# Mutating a nanobody against an acyl carrier protein

The target was an acyl carrier protein from Fibrobacterota: MDLPSDEQLLERVQNVAIEILKVKREEVTSGAKFIDDLGADSLDKVTLLMALEDEFKESISDEEAKELTTVGSTVDFIKRKIGGIKQ

The starting nanobody was: QVQLVESGGGSVQAGGSLRLSCAASGSDFILPNSGWYRQAPGKQRELVAAILAGGGTIYADFVKGRFTISRDNAKNTVYLQMNSLKPEDTAVYYCKAFIYPDLPTRPLDPYWGQGTQVTVSS

Computed backbone of the complex, before any changes:
């Protein structure tokens, strides 16, 4: 199975965030916080996470979603999920 | 072309009720995540209530149990039942929904309605 590179994962997360939040690519840095830095409201964040589930074909539980506060933490989470670590 | 059509706004006295509706036109599909926002003159647009694809709901703190968001999947319509209305609820109310107009090649896109005026007189 060909796994996306770290750069490809970041780009795909950035693209989803840009579409949902209507932010500029240069704002969507790895350390950017969805709510505090990118202006997401509650509907935006929930929708962003659901769009990421659809983009990557992975589920995100409510508990897991609490950890996804930045672009970078979201990329790291997706990398773990796609990498087949399902314990 | 997909459009969101709001209805049900109008004028009402304080303590009254209104029911807002938001329906997708031009296409027959279920709205996954949807919400109602409002904007009073001179204020920023703010989220009032949201309903999620799985049925979960989110309410702004100022709602305090007065409003109820719901969805009728058979009609592809989202509702906002507004009870115990106050003059501070006076605003233009907007529906927002995330829609897939050109699947599978297109990402989820946010769409806004044109807005419906709600006026609450004391």
């Amino acid at each position: 199975m060909d796994l996306p590179s770290d750069e490809q994962l970041l780009e795909r997360v950035q693209n989803v965030a840009i579409e949902i939040l209507k932010v500029k690519r240069e704002e969507v840095t790895s350390g950017a916080k969805f709510i505090d830095d990118l202006g997401a409201d509650s509907l935006d964040k929930v929708t962003l996470l659901m769009a990421l589930e659809d983009e990557f074909k992975e589920s995100i539980s409510d508990e897991e979603a609490k950890e996804l506060t930045t672009v970078g933490s979201t990329v790291d989470f997706i990398k773990r999920k796609i990498g087949g670590i399902k314990q | 072309q997909v459009q969101l059509v709001e209805s049900g706004g109008g004028s009402v006295q304080a303590g009254g009720s209104l029911r807002l509706s938001c329906a997708a036109s031009g296409s027959d599909f279920i709205l996954p995540n949807s919400g109602w926002y409002r904007q009073a003159p001179g204020k920023q647009r703010e989220l009032v209530a949201a309903i999620l694809a799985g049925g979960g709901t989110i309410y702004a703190d100022f709602v305090k149990g007065r409003f109820t968001i719901s969805r009728d999947n058979a009609k592809n319509t989202v509702y906002l039942q507004m009870n115990s209305l106050k003059p501070e609820d006076t605003a233009v109310y907007y529906c927002k929904a995330f829609i897939y107009p050109d699947l599978p090649t297109r990402p989820l896109d946010p769409y806004w309605g044109q807005g419906t005026q709600v006026t609450v007189s004391s």

The site was largely helical, with a hydrophobic patch (target Ile20, Leu43, Val46 and Met50) beside Thr47 and the charged Glu19, Lys22, Asp41 and Asp44. The nanobody met it with all three binding loops, CDR1 to CDR3, and framework Tyr37. Numbering is sequential along each chain and follows no antibody scheme.

Every structure and effect on binding here was computed, so each is a plausible estimate and none is a measurement.

## Trial 1: N33G + G35M

In CDR1, Asn33 hydrogen-bonded to target Thr47 and lay against Leu43 and Met50, while Gly35 grazed Leu43. The variant scored below the starting design, which remained the running best. It could not be placed reliably on the target, perhaps because glycine gave up the hydrogen bond or methionine crowded Leu43.

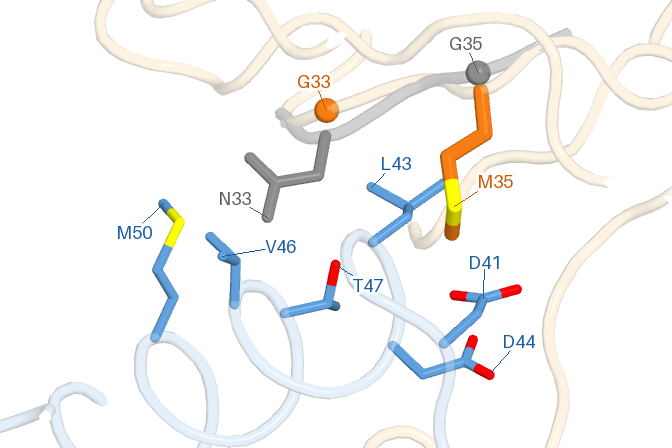
N33G + G35M overlaid on the earlier pose near target Leu43, Thr47 and Met50, with old side chains gray, new ones orange and target residues blue. Throughout, dashed lines are the polar contacts of just the one model drawn; some don't hold up in repeat predictions, and the text doesn't count them.

## Trial 2: A53S + P107R

Ala53 in CDR2 had no consistent contact, and Pro107 in CDR3 rested on target Glu19. The result was a predicted gain and became the running best. Arg107 still lay against Glu19 and formed salt bridges with both it and target Glu55, while Ser53 only brushed target Met50. That methionine now met binder Pro32 and Leu108 instead of Asn33. Charge pairing probably helped, although neither mutation was tested alone.

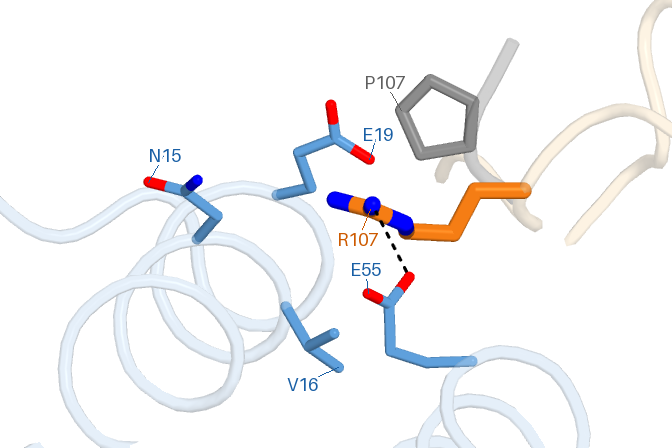
P107R beside target Glu19 and Glu55.

## Trial 3: N33G + F98M

Asn33 touched target Leu43 and hydrogen-bonded to Thr47, and Phe98 in CDR3 covered target Ile20, Leu43 and Thr47. Replacing both was predicted to impair binding severely. No dependable complex emerged. A flexible methionine may have been a poor substitute for the broad ring, especially with the nearby hydrogen bond gone.

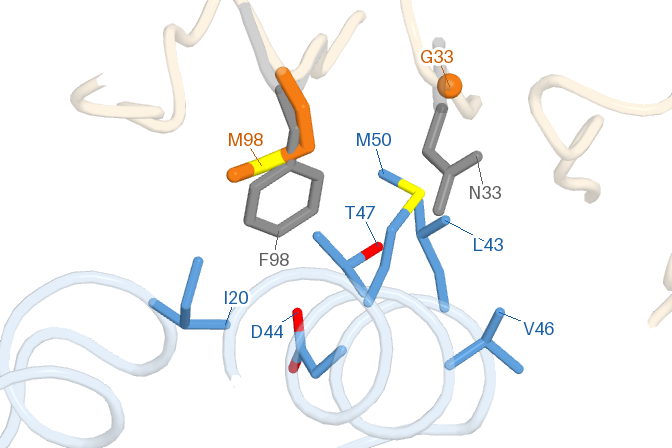
N33G + F98M overlaid on the earlier pose near target Ile20, Leu43 and Thr47.

## Trial 4: F98Q + Y100N

Two CDR3 aromatics became amides: Phe98, on the hydrophobic patch, and Tyr100, then hydrogen-bonded to target Asp54. This design scored far below the running best, and its position on the target was uncertain. Polar glutamine probably suited the patch poorly, and asparagine may have been too short to reach Asp54.

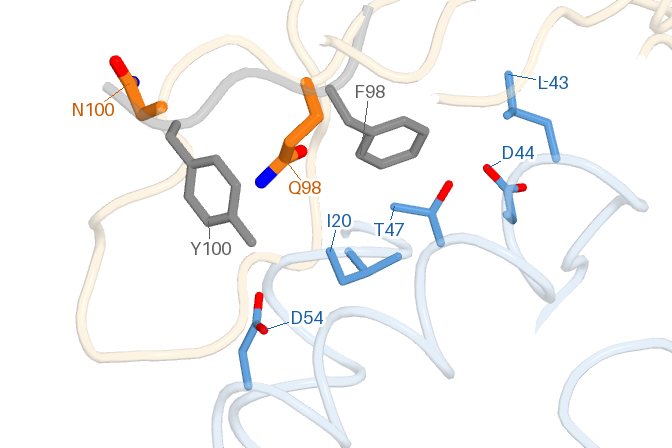
F98Q + Y100N overlaid on the earlier pose near target Ile20, Leu43 and Asp54.

## Trial 5: K96R + F98L

Lys96 in CDR3 formed a salt bridge with target Asp44, next to the patch under binder Phe98. The pair brought a large predicted loss, with no trustworthy placement. Since the mutations preserved charge and hydrophobicity, side-chain shape likely mattered at one or both positions.

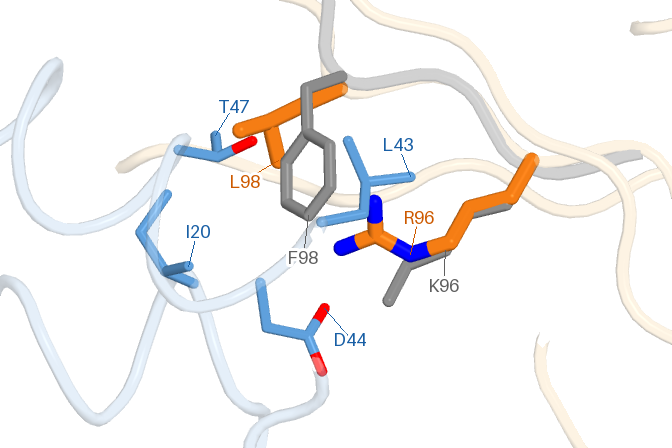
K96R + F98L overlaid on the earlier pose near target Ile20, Leu43 and Asp44.

## Trial 6: K96Q + D109R

In the running best, Lys96 paired with target Asp44, and Asp109 in CDR3 with target Lys22. The variant was expected to be a much weaker binder. Its contacts could not be assigned, but neutral glutamine cannot form a salt bridge, and arginine may have repelled Lys22.

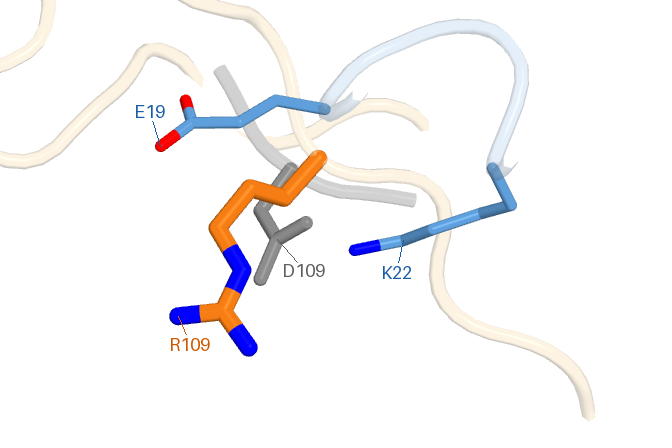
D109R overlaid on the earlier pose near target Glu19 and Lys22.

## Trial 7: R107P + P110S

Arg107 bridged target Glu19 and Glu55, while Pro110, further along CDR3, leaned on target Lys22. A large predicted loss followed, and the binding geometry was unresolved. Restoring proline at 107 removed a charge facing the two acids, a plausible cost that could not be separated from the serine's effect.

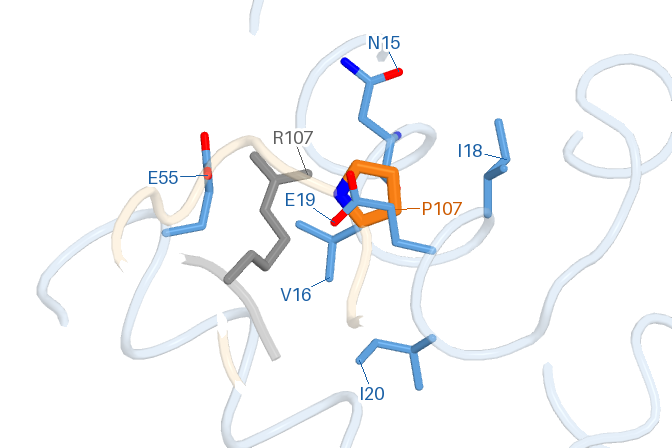
R107P overlaid on the earlier pose near target Glu19 and Glu55.

## Trial 8: S34R + L108I

Ser34 in CDR1 just reached target Leu43, and Leu108 in CDR3 sat against target Met50. Together these mutations scored far below the running best, without a convincing bound arrangement. A long, charged arginine may have fitted badly near Leu43, or isoleucine's branch close to the backbone may have disturbed CDR3.

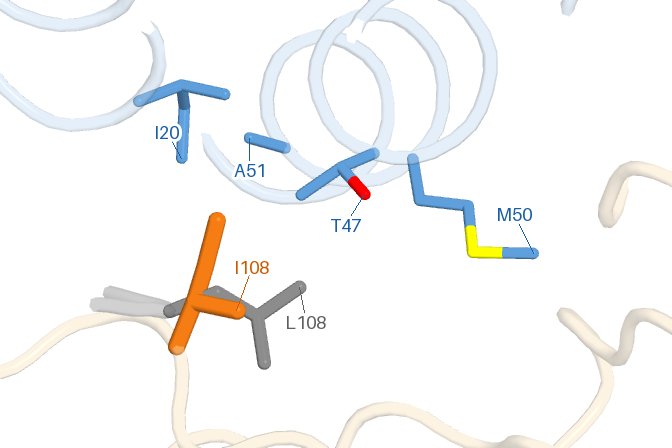
L108I beside target Ile20, Thr47, Met50 and Ala51.

## Trial 9: F98E + R107L

Phe98 lay on the target's hydrophobic patch, and Arg107 engaged target Glu19 and Glu55. Binding was predicted to be greatly impaired, and no reliable pose was found. Both swaps appeared to mismatch the surface, putting an acid on a nonpolar patch near target Asp44 and a hydrocarbon opposite two acids.

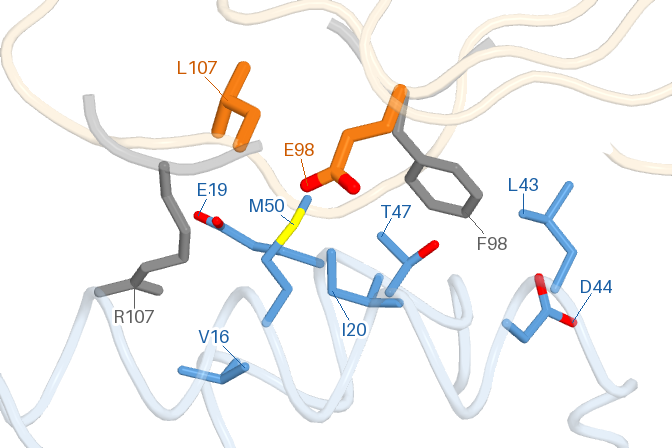
F98E + R107L overlaid on the earlier pose near target Glu19, Ile20, Leu43 and Asp44.

## Trial 10: Y100N + P110R

Tyr100 hydrogen-bonded to target Asp54, and Pro110 contacted target Lys22. This pair was expected to make a far weaker binder. With the placement in doubt, the missing hydrogen bond and a positive charge beside Lys22 were both possible causes.

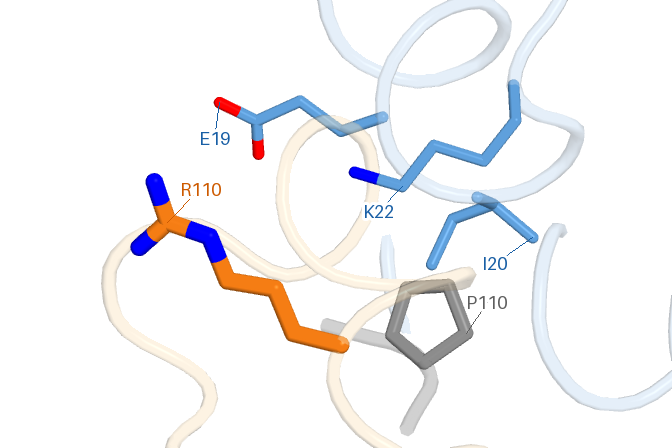
P110R overlaid on the earlier pose near target Glu19, Ile20 and Lys22.

## Trial 11: P101I + P110A

Of these two CDR3 prolines, Pro101 had no lasting contact and Pro110 rested against target Lys22. The variant scored above the running best and replaced it. Ile101 likewise had no regular partner, and Ala110 only skimmed Lys22. Elsewhere, binder Arg106 settled against target Asp54 in a salt bridge, while Arg107 lost its bridge to target Glu55. Proline restricts the backbone, so removing two may have let the loop rearrange, moving residues that were never mutated.

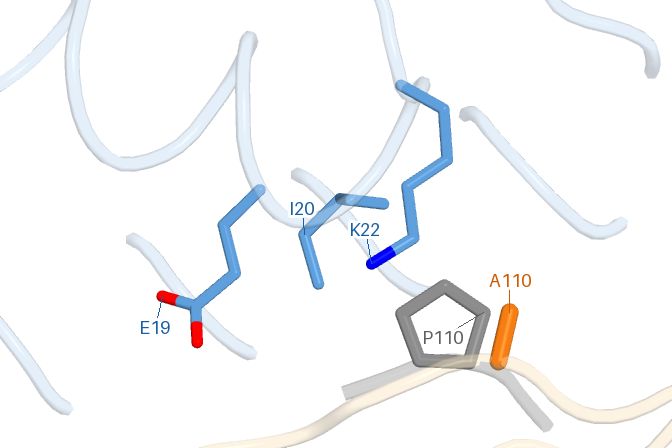
P110A beside target Glu19, Ile20 and Lys22.

## Trial 12: P32A + D109S

Pro32 in CDR1 lay on target Met50, and Asp109 held its salt bridge with target Lys22. The mutations were predicted to improve binding and were carried forward. Ser109 hydrogen-bonded to target Glu19 and Lys22 and nestled against Glu19. Binder Ala110 drew closer to Lys22, while Ala32 hardly reached Met50. A neutral hydroxyl may have suited a spot between opposite charges, though its share of the gain was unknown.

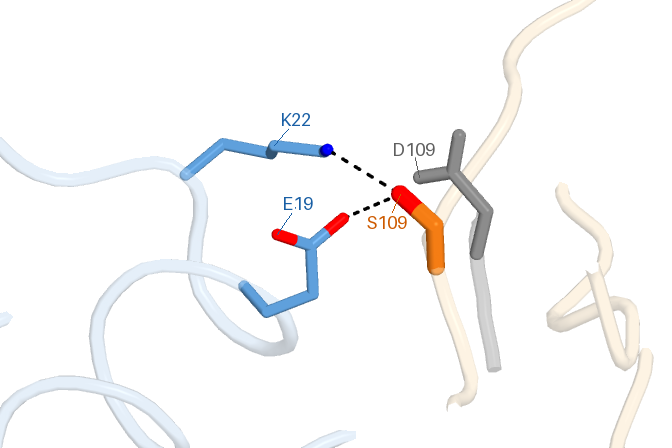
D109S beside target Glu19 and Lys22.

## Trial 13: F98I + R107N

Phe98 spanned target Ile20, Leu43 and Thr47, and Arg107 retained its salt bridge with target Glu19. The predicted loss was large. Ile98 kept only Thr47, Asn107 had no stable partner, and binder Arg106 and Ala110 lost their hold on target Asp54 and Lys22. New contacts from binder Leu47, Tyr100 and Leu108 to target Leu43, Asp54 and Ala51, respectively, did not compensate. Isoleucine seemed unable to cover the ring's footprint, and asparagine lacked arginine's reach and charge.

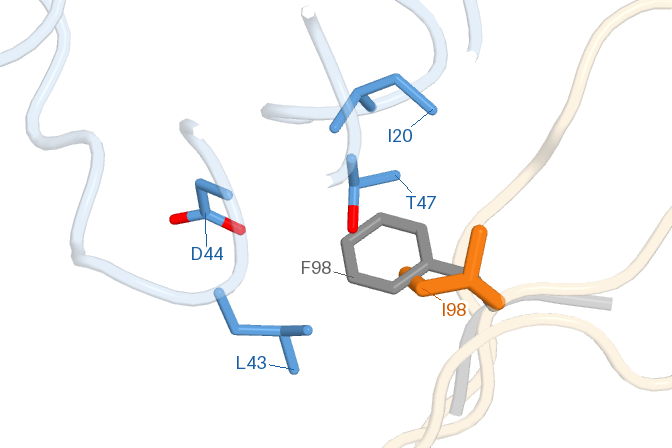
F98I beside target Ile20, Leu43 and Thr47.

## Trial 14: S109D + A110S

Ser109 hydrogen-bonded to target Glu19 and Lys22, and Ala110 sat against Lys22. The variant scored about level with the running best, which was retained. Asp109 regained the Lys22 salt bridge, Ser110 made only glancing contact there, and binder Leu108 added a backbone hydrogen bond to target Glu19 and contact with Ile20. These exchanges apparently balanced, which cautioned against treating serine as essential at 109.

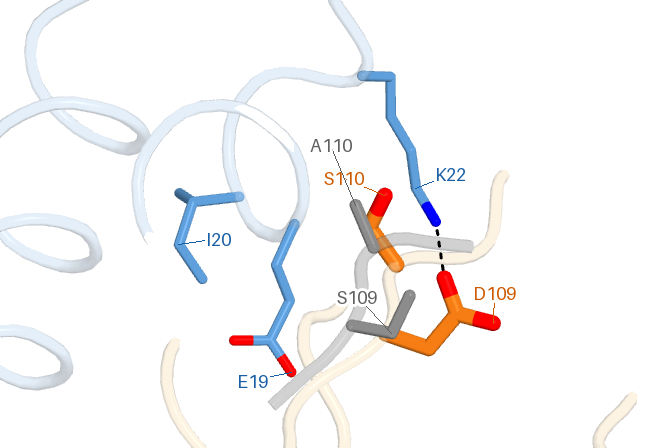
S109D + A110S beside target Glu19, Ile20 and Lys22.

## Trial 15: A32D + R106L

Ala32 lightly touched target Met50, while Arg106 lay against target Asp54 and paired with its charge. This design was expected to be a weaker binder. Asp32 still only brushed Met50, but Leu106 had no persistent contact. The lost salt bridge was the likeliest cause, although adding an acid near an acidic target could also have contributed.

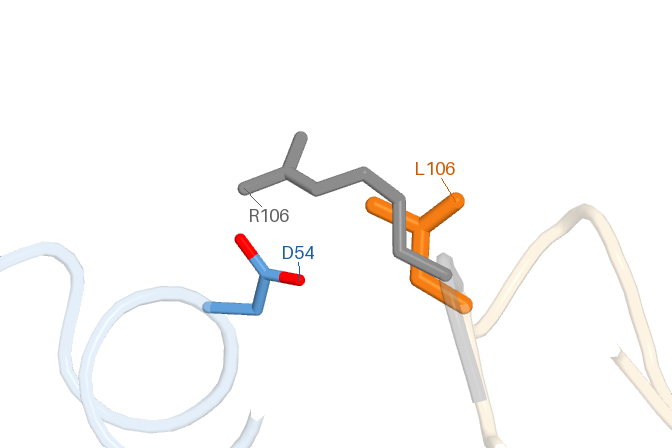
R106L beside target Asp54.

## Trial 16: G35D + S109D

Gly35 lay just within reach of target Leu43, and Ser109 linked target Glu19 and Lys22. The variant scored far below the running best and had no well-defined binding mode. Because aspartate at 109 had been tolerated in other designs, suspicion fell on Asp35, which probably forced bulk and charge into a tight space near Leu43.

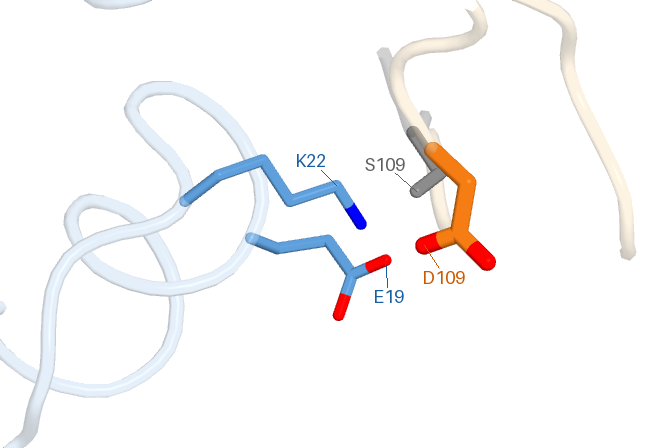
S109D overlaid on the earlier pose near target Glu19 and Lys22.

## The final design: P32A + A53S + P101I + P107R + D109S + P110A

The overall best came from trial 12 and included the mutations of trials 2 and 11. It scored far above the starting design, and its interface was predicted with confidence.

Its sequence was: QVQLVESGGGSVQAGGSLRLSCAASGSDFILANSGWYRQAPGKQRELVAAILSGGGTIYADFVKGRFTISRDNAKNTVYLQMNSLKPEDTAVYYCKAFIYIDLPTRRLSAYWGQGTQVTVSS

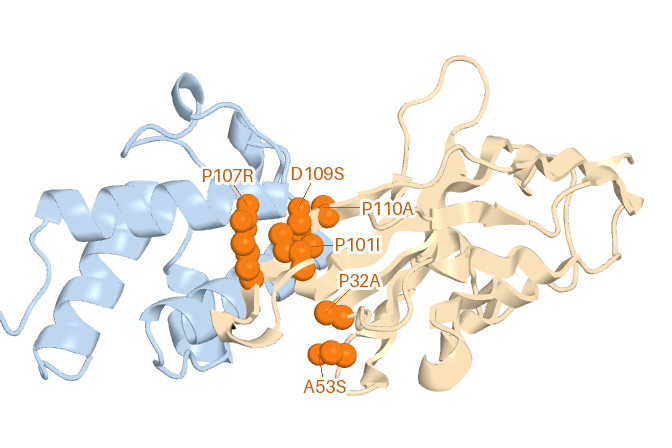
The final complex, with the target pale blue, the binder pale orange and side chains that differ from the start as orange spheres.

## What this target wants from a binder

The predictions favored close coverage of target Leu43 by binder Asn33, Tyr37, Ala50 and Phe98, with hydrophobic Leu52 on target Val46. Polar links surrounded this core: binder Asn33 to target Thr47, Tyr37 to Asp41, and Lys96 to Asp44. An aromatic ring at 98 appeared especially valuable, since every variant lacking it scored far lower, although each carried a second mutation.

Around the core, the predictions favored long, positive side chains, with binder Arg106 facing target Asp54 and Arg107 facing Glu19. Near target Lys22, small residues served at binder positions 109 and 110, either serine with alanine or aspartate with serine.

With the caveat that mutations always came in pairs, the predictions argued against bulk or charge at binder positions 34 and 35, glycine at 33, asparagine at 100, replacing Lys96 or Phe98, placing arginine beside target Lys22, and removing the arginines that faced the target's acids.